Target, a DUF1330 domain-containing protein from Spongiibacteraceae: MKHYIFAKLNFTEFDWIKSYQENVPDIIEQAGGKILARTHKTEVSEGSCDQPHVILLVEFPSKKSADDFYTSEEYRPYLEARLAGSVSEIHSFAGEDSVGTSS

Starting nanobody, numbered sequentially along the chain: QVQLQESGGGLVQPGGSLRLSCAASGSTIRGAVVGWYRQAPGKQREPVAISLEDDFPVYAEPVKGRFTISRDNAQNKVYLQMNSLKPEDTAVYYCWLELSSSDDESWGQGTQVTVSS

Predicted structure:
């Protein structure tokens, strides 16, 4: 079952971002992931929440492949830089409709 | 190899405005990440604003809504418009640039901004 990572990224340091943007897409691809969205051009359609600096949506062929990416040694220095240099909200979920209305 | 020179600093009253300018020489700023850091006395240098691309500014939370970064690739310049200045904005402001993925970064000499009643 396909697995998705949705992230709202807010940068607090700047010096790590260029290296991250240039290298992490290849690491995602090596794990079988695909970047479906990576954009700073977002809108708040409803609510009073803050706009994130970047919204990211990544698709993986499985939860295992997403977990393998996240815990990989290749990603680790980039993960550490992102954790130190941003405040982010990250959600992951299976590609399913688990909230049905049928009784 | 890239040299950065800031200008536009000075003394200003609270609520005032200043416009910082950074002239780059030795290489084009096109395709570079450019920005501004600041350092107050006795504090660590902190990020203020960067331009990741021509139309992608990112701001530190304390300056959001008050400061605007812009760049002019043709003139090889970066600007920081600072409005609604507060005493806590008092610092030396440094222009910063990073070329390519090789972590090749450059810093200016700094320009003093003092916000005082």
């Amino acid at each position: 079952m396909k697995h998705y990572i949705f992230a709202k990224l807010n940068f607090t340091e700047f010096d790590w971002i260029k290296s991250y943007q240039e290298n992490v897409p290849d690491i995602i691809e090596q794990a079988g992931g695909k970047i479906l969205a990576r954009t700073h051009k977002t809108e708040v359609s409803e609510g009073s929440c803050d706009q994130p600096h970047v919204i990211l949506l990544v698709e993986f062929p499985s939860k295992k492949s997403a977990d393998d990416f996240y815990t990989s040694e290749e990603y680790r220095p980039y993960l550490e830089a992102r954790l130190a240099g941003s405040v982010s909200e990250i959600h992951s979920f299976a590609g399913e409709d688990s909230v049905g209305t049928s009784s | 190899q890239v040299q950065l020179q800031e200008s536009g600093g000075g003394l200003v009253q609270p609520g005032g405005s200043l416009r910082l300018s950074c002239a780059a020489s030795g290489s084009t700023i096109r395709g570079a990440v450019v920005g501004w850091y600041r350092q107050a006395p006795g504090k660590q240098r902190e990020p203020v604003a960067i331009s990741l691309e021509d139309d992608f500014p990112v701001y530190a939370e304390p300056v959001k809504g008050r400061f605007t970064i812009s760049r002019d690739n043709a003139q090889n310049k970066v600007y920081l418009q600072m409005n609604s200045l507060k005493p806590e904005d008092t610092a030396v402001y440094y222009c910063w640039l990073e070329l390519s993925s090789s972590d090749d970064e450059s810093w200016g000499q700094g320009t003093q901004v003092t916000v005082s009643s």

The target site comprised helix residues Ile17, Lys18, Gln21 and Glu22, strand residues Phe11, His53 and Val54, and loop residues Thr12 to Asp15, His40 and Lys41. All structures and binding outcomes here were computed, and none was checked by experiment. Each mutant was built on the best design so far, the template, and replaced it only if predicted to be better.

## Mutant 1

Ser100Ala, in CDR3, was predicted to reduce binding. The edit removed a hydroxyl, but neither this mutant nor the starting nanobody could be placed reliably on the target, so contacts offered no explanation.

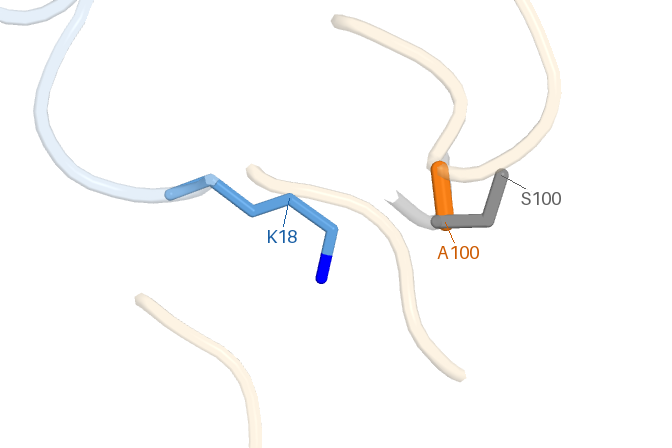
Ser100Ala near target Lys18, with the old side chain gray, the new one orange and the target blue. Only one of the repeated predictions is pictured each time, with dashes for its possible hydrogen bonds; some don't hold up in repeat predictions, and the text doesn't count them.

## Mutant 2

When Phe56Ala was introduced into CDR2, the modelled complex was weaker. Losing the ring may have cost useful packing surface, although the binder's position remained uncertain.

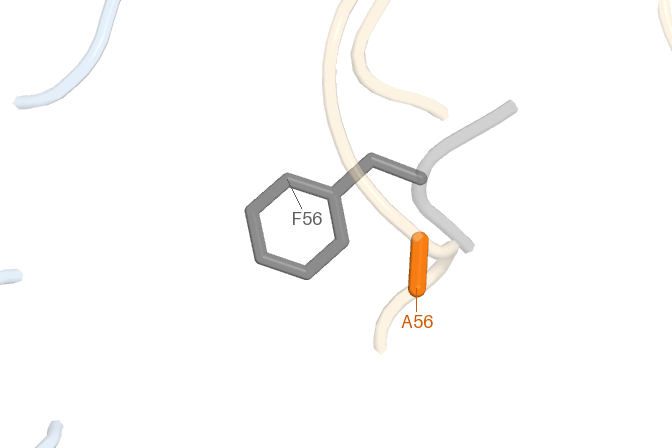
Phe56Ala, with the old binder laid onto the new pose and no target residue close enough to draw.

## Mutant 3

According to the structural model, Val58Ile/Ser101Phe left binding about the same. Extra hydrophobic bulk in CDR2 and CDR3 produced no dependable binding mode, and the starting design stayed the template.

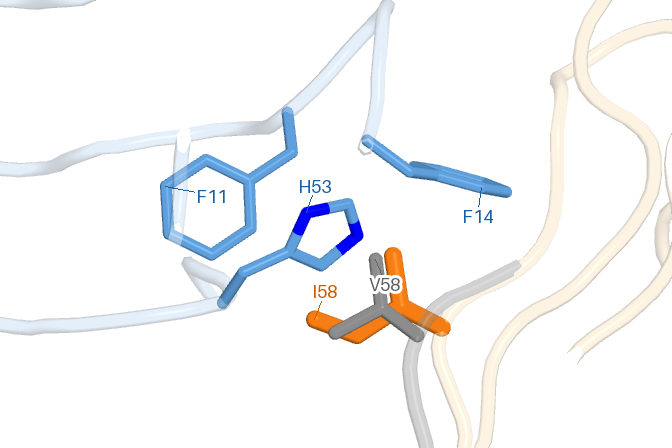
Val58Ile with target Phe11, Phe14 and His53.

## Mutant 4

Against the template, Tyr59Leu/Glu105Ile won on predicted affinity and was carried forward. A credible pose appeared, with Leu59 in CDR2 grazing target His53 and Ile105 in CDR3 grazing target Asp15. Removing a negative charge near that aspartate may have relieved repulsion, but the edits were not tested separately.

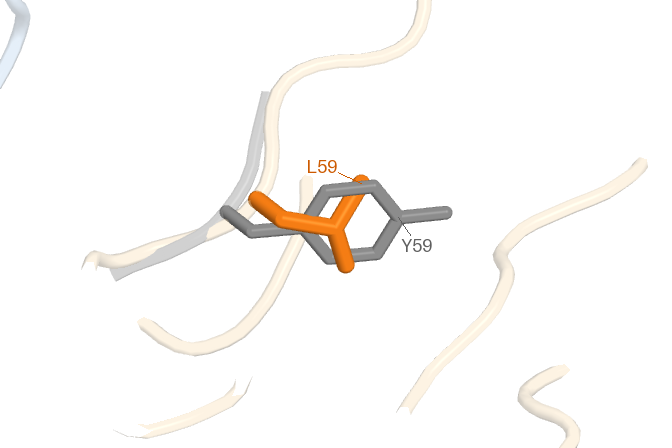
Tyr59Leu, with no target residue close enough to draw.

## Mutant 5

The model suggested that Glu98Ile/Ser100Ala/Ser102Gly/Asp104Glu raised affinity, making this the new template. Within CDR3, Ile98 lay against target Lys18, as the glutamate had. Ser100 had only brushed target Lys18 and Glu22, and Ser102 had made no lasting contact, but Ala100 and Gly102 both formed backbone hydrogen bonds to Lys18. Residue 104 stayed unengaged, while binder Ser101 lost its contact with target Ser19 and its hydrogen bond to Glu22.

Smaller residues may have let the loop settle around the lysine. Ser100Ala alone had been unfavorable in the starting design, so either its effect depended on context or the other edits outweighed it.

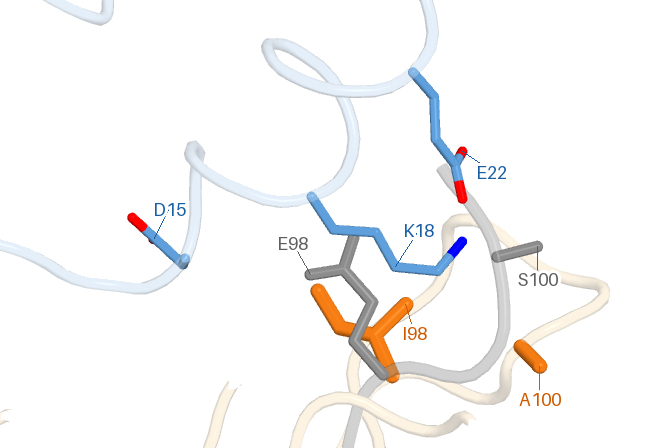
Glu98Ile and Ser100Ala with target Asp15, Lys18 and Glu22.

## Mutant 6

Pro57Leu made the nanobody bind better in the prediction and joined the template. Neither residue at this CDR2 position touched the target consistently, and neighboring Val58 lost contact with target Phe11. The contacts did not explain the gain, though removing proline may have relaxed the loop.

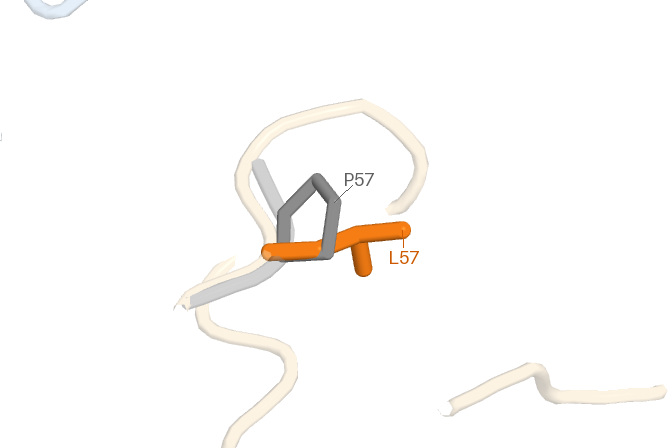
Pro57Leu, with no target residue near enough to show.

## Mutant 7

Ile50Asn/Phe56Ile/Gly102Gln/Asp103Asn was predicted to reduce binding sharply, and no reliable pose survived. In the template, Ile50 had rested on target Phe14, and Phe56 on His40 and Val54. Gly102 had bonded to target Lys18, while Asp103 had formed a salt bridge with it, despite lying near the like-charged Glu22. Hydrophobic packing and charge pairing were disturbed together, so no single cause could be assigned.

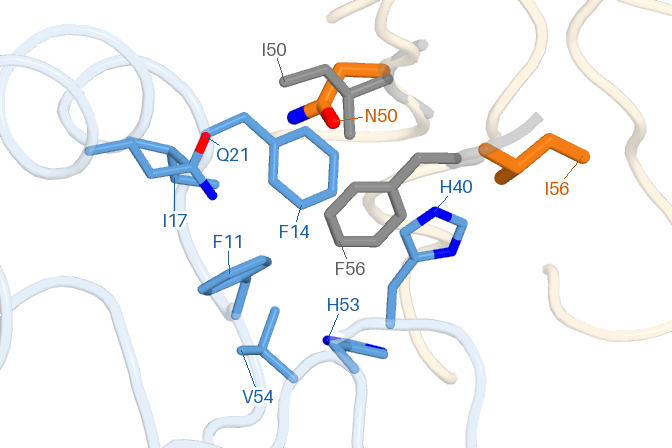
Phe56Ile and Ile50Asn laid onto the earlier pose, with target Phe11, Phe14, Ile17, Gln21, His40, His53 and Val54.

## Mutant 8

When Phe56Tyr/Ile98Gln/Leu99Glu was introduced, the modelled complex was essentially no different. Tyr56 kept the ring's contacts with target His40 and Val54 and added packing and a hydrogen bond to Gln21. Binder Val58 regained target Phe11. In CDR3, Gln98 still lay against target Lys18, and Glu99 only skimmed it, as leucine had. The added contacts brought no net gain, and the template stood.

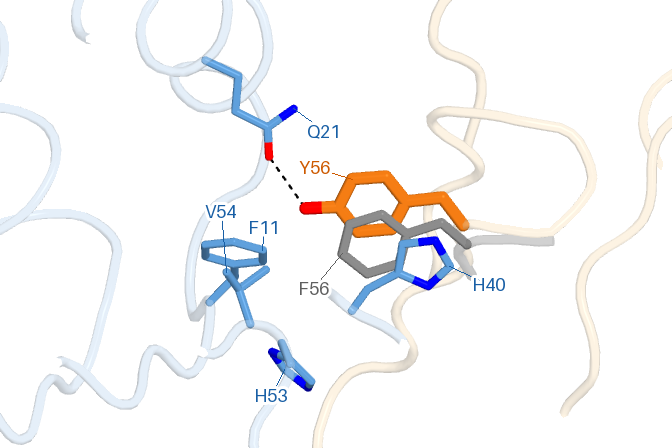
Phe56Tyr with target Phe11, Gln21, His40, His53 and Val54.

## Mutant 9

According to the structural model, Asp55Pro/Val58Thr/Gly102Asp/Ile105Ala greatly decreased binding. The pose shifted. Pro55 met target Gln21 in place of the aspartate's salt bridge to Lys41. Thr58 gave up valine's packing on target Phe14 and His53 and merely grazed His40. Ala105 lost target Asp15, although Asp102 kept the backbone bond to Lys18.

Binder Phe56 also left target His40 and Val54. New contacts from Leu57 to target His40, and from Leu59 to Phe11 and His53, apparently could not compensate.

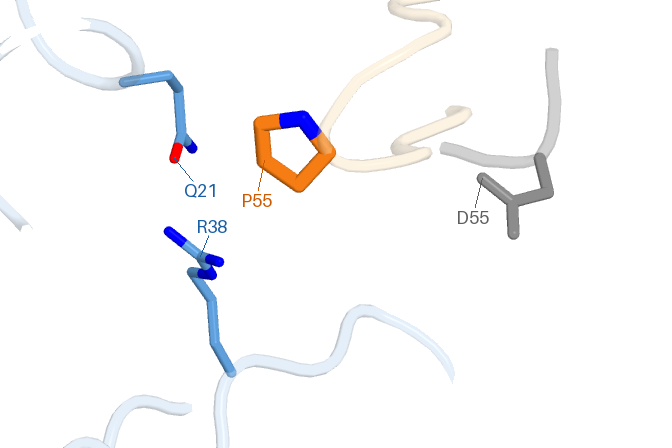
Asp55Pro with target Gln21 and Arg38, the old binder laid onto the new pose.

## Mutant 10

Against the template, Phe56Trp/Trp96Tyr/Ile98Leu lost heavily on predicted affinity. Trp56 added target Phe11 to its His40 and Val54 contacts, Val58 also reached Phe11, and Leu98 stayed on Lys18. In CDR3, however, Trp96 had covered target Phe14 and Asp15, whereas the smaller Tyr96 only brushed Asp15. Gly102 also lost its bond to Lys18. The CDR3 losses plausibly outweighed the extra CDR2 packing.

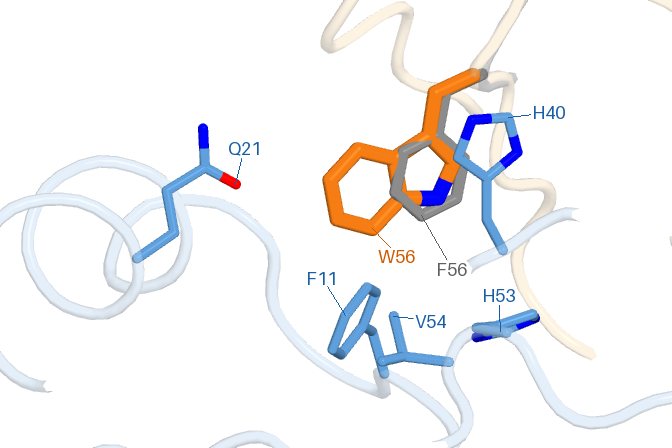
Phe56Trp with target Phe11, Gln21, His40, His53 and Val54.

## Mutant 11

The model suggested that Phe56Tyr/Leu59Tyr/Leu99Glu left affinity higher than before, and this became the template. Tyr56 again added packing and a hydrogen bond to target Gln21, and Val58 regained Phe11. The restored Tyr59 lightly touched target Phe14 and His53, where leucine had made no stable contact. Residue 99 went from skimming target Lys18 to forming a backbone hydrogen bond with it.

Mutant 8 had shared Tyr56 and Glu99 yet only tied. The difference therefore lay in keeping Ile98, restoring Tyr59, or both.

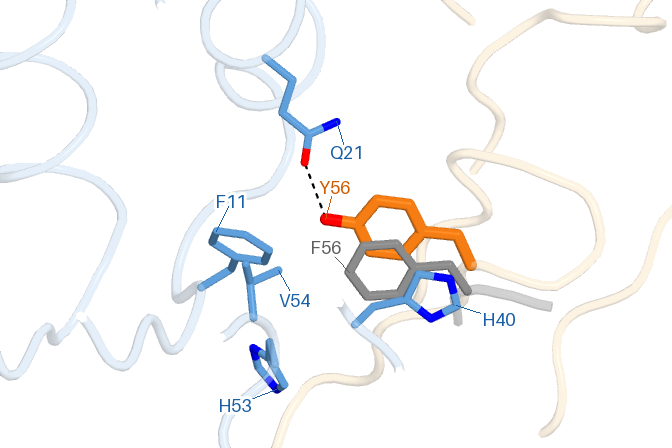
Phe56Tyr among target Phe11, Gln21, His40, His53 and Val54.

## Mutant 12

Asp54Glu made the nanobody bind no differently in the prediction and was not kept. This CDR2 edit lengthened the side chain while preserving its charge, and neither version engaged the target steadily.

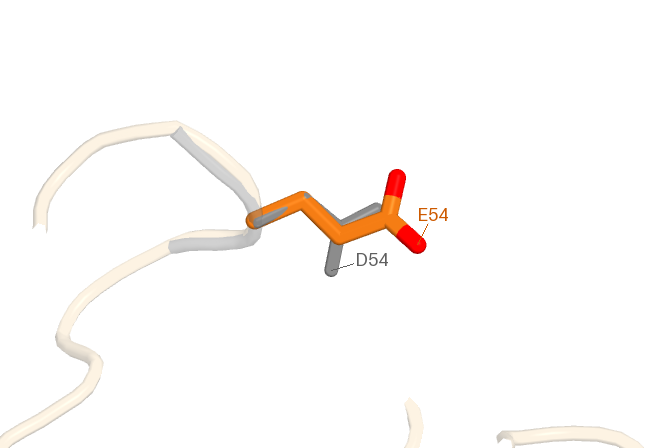
Asp54Glu, with no target residue close enough to draw.

## Mutant 13

Tyr59Trp/Ile98Trp/Gly102Gln/Ile105Lys was predicted to reduce binding severely. The mutant could not be placed with confidence. Larger residues had replaced Tyr59 beside target Phe14 and His53, and Ile98 and Gly102 at Lys18, so crowding was a possible cause. Lysine might have seemed a good partner for target Asp15, where Ile105 had rested, but no benefit showed in this combination.

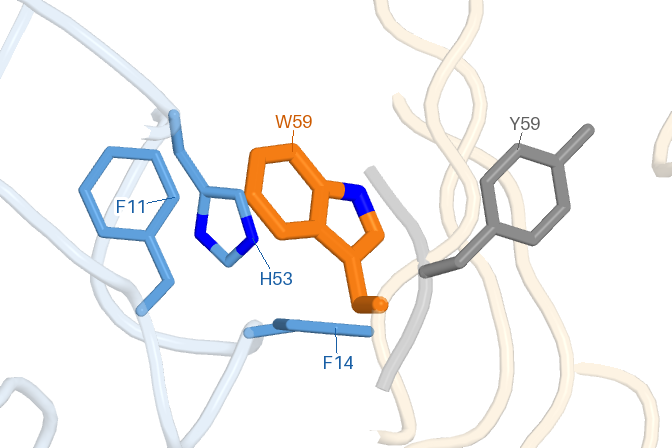
Tyr59Trp laid onto the earlier pose, with target Phe11, Phe14 and His53.

## Mutant 14

When Val33Pro/Asp55Ser/Tyr56Ala/Trp96Phe was introduced, the modelled complex was much weaker. Pro33 in CDR1 kept valine's contact with target Lys18, but Ser55 lost the salt bridge to Lys41. Ala56 retained only target His40, losing Gln21 and Val54, and Phe96 held Phe14 but lost Asp15.

The backbone bonds from Glu99, Ala100 and Gly102 to target Lys18 also vanished. Binder Glu53 formed a salt bridge with that lysine but came close to the negative Glu22, apparently a poor exchange.

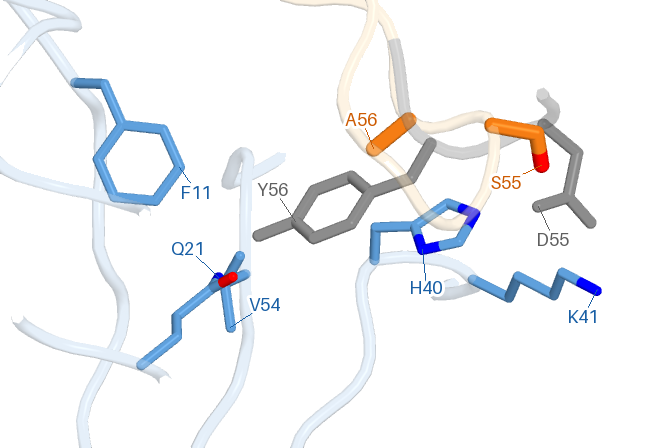
Tyr56Ala and Asp55Ser with target Phe11, Gln21, His40, Lys41 and Val54.

## Mutant 15

According to the structural model, Val33Ile/Leu52Thr/Asp55Asn greatly decreased binding, leaving no trustworthy pose. Val33 had rested on target Lys18, Leu52 in CDR2 had met Ile17, and Asp55 had paired with Lys41. Threonine offered less hydrophobic surface and asparagine no charge, so modest substitutions may have undermined several anchors at once.

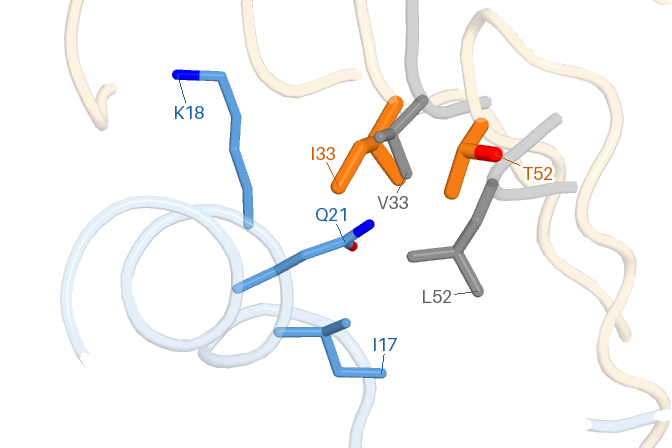
Leu52Thr and Val33Ile with target Ile17, Lys18 and Gln21.

## Mutant 16

Against the template, Val33Ala/Tyr56Phe/Tyr59Trp lost by a wide margin on predicted affinity. Phe56 kept target His40 and Val54 but lost both the packing and the hydrogen bond at Gln21. Ala33 still touched target Lys18, now joined by Leu52, and Trp59 grazed Phe14 and His53 as tyrosine had. Since earlier templates had tolerated Phe56, the contacts only partly explained so large a drop.

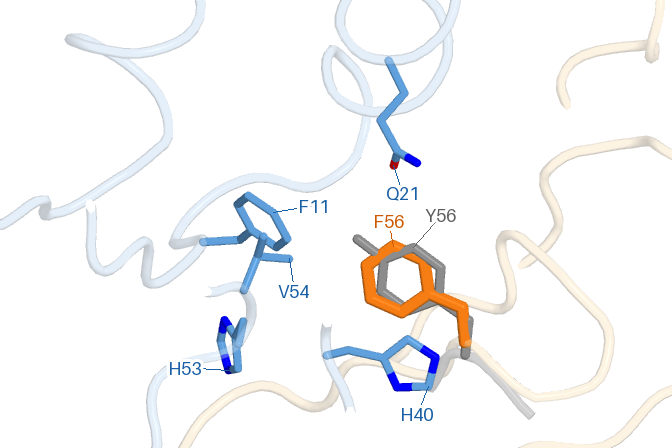
Tyr56Phe with target Phe11, Gln21, His40, His53 and Val54.

## The resulting design

Mutant 11 was the best overall. It was predicted to bind far better than the start, although its interface was modelled with only moderate confidence. Relative to the start, it carried Phe56Tyr/Pro57Leu/Glu98Ile/Leu99Glu/Ser100Ala/Ser102Gly/Asp104Glu/Glu105Ile.

Final sequence: QVQLQESGGGLVQPGGSLRLSCAASGSTIRGAVVGWYRQAPGKQREPVAISLEDDYLVYAEPVKGRFTISRDNAQNKVYLQMNSLKPEDTAVYYCWLIEASGDEISWGQGTQVTVSS

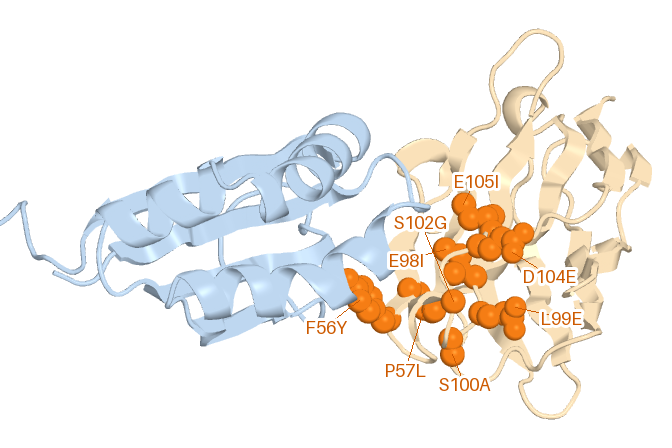
The final complex, with the target pale blue, the binder pale orange and side chains that differ from the start as orange spheres.

## What the target asked of a binder

The predictions favored surrounding target Lys18 with compact hydrophobic side chains, binder Val33 and Ile98, and with backbone hydrogen bonds from Glu99, Ala100 and Gly102. Target Phe14 drew nonpolar packing from binder Pro47, Ile50, Val58 and the large ring of Trp96, while framework Tyr37 hydrogen-bonded to its backbone and to Glu13. Binder Leu52 covered target Ile17, and Ile105 lay with Trp96 against Asp15. In CDR2, the models also favored a negative charge at 55 for target Lys41 and a tyrosine at 56, whose ring met His40 and Val54 and whose hydroxyl could reach Gln21.

The predictions disfavored mutants that neutralized Asp55, shrank Trp96, removed the ring at 56, replaced Val33 or Ile105, enlarged Gly102, put tryptophan at 59, or made positions 50, 52 or 58 polar. Nearly all of these edits came in combinations, so their individual costs remained uncertain.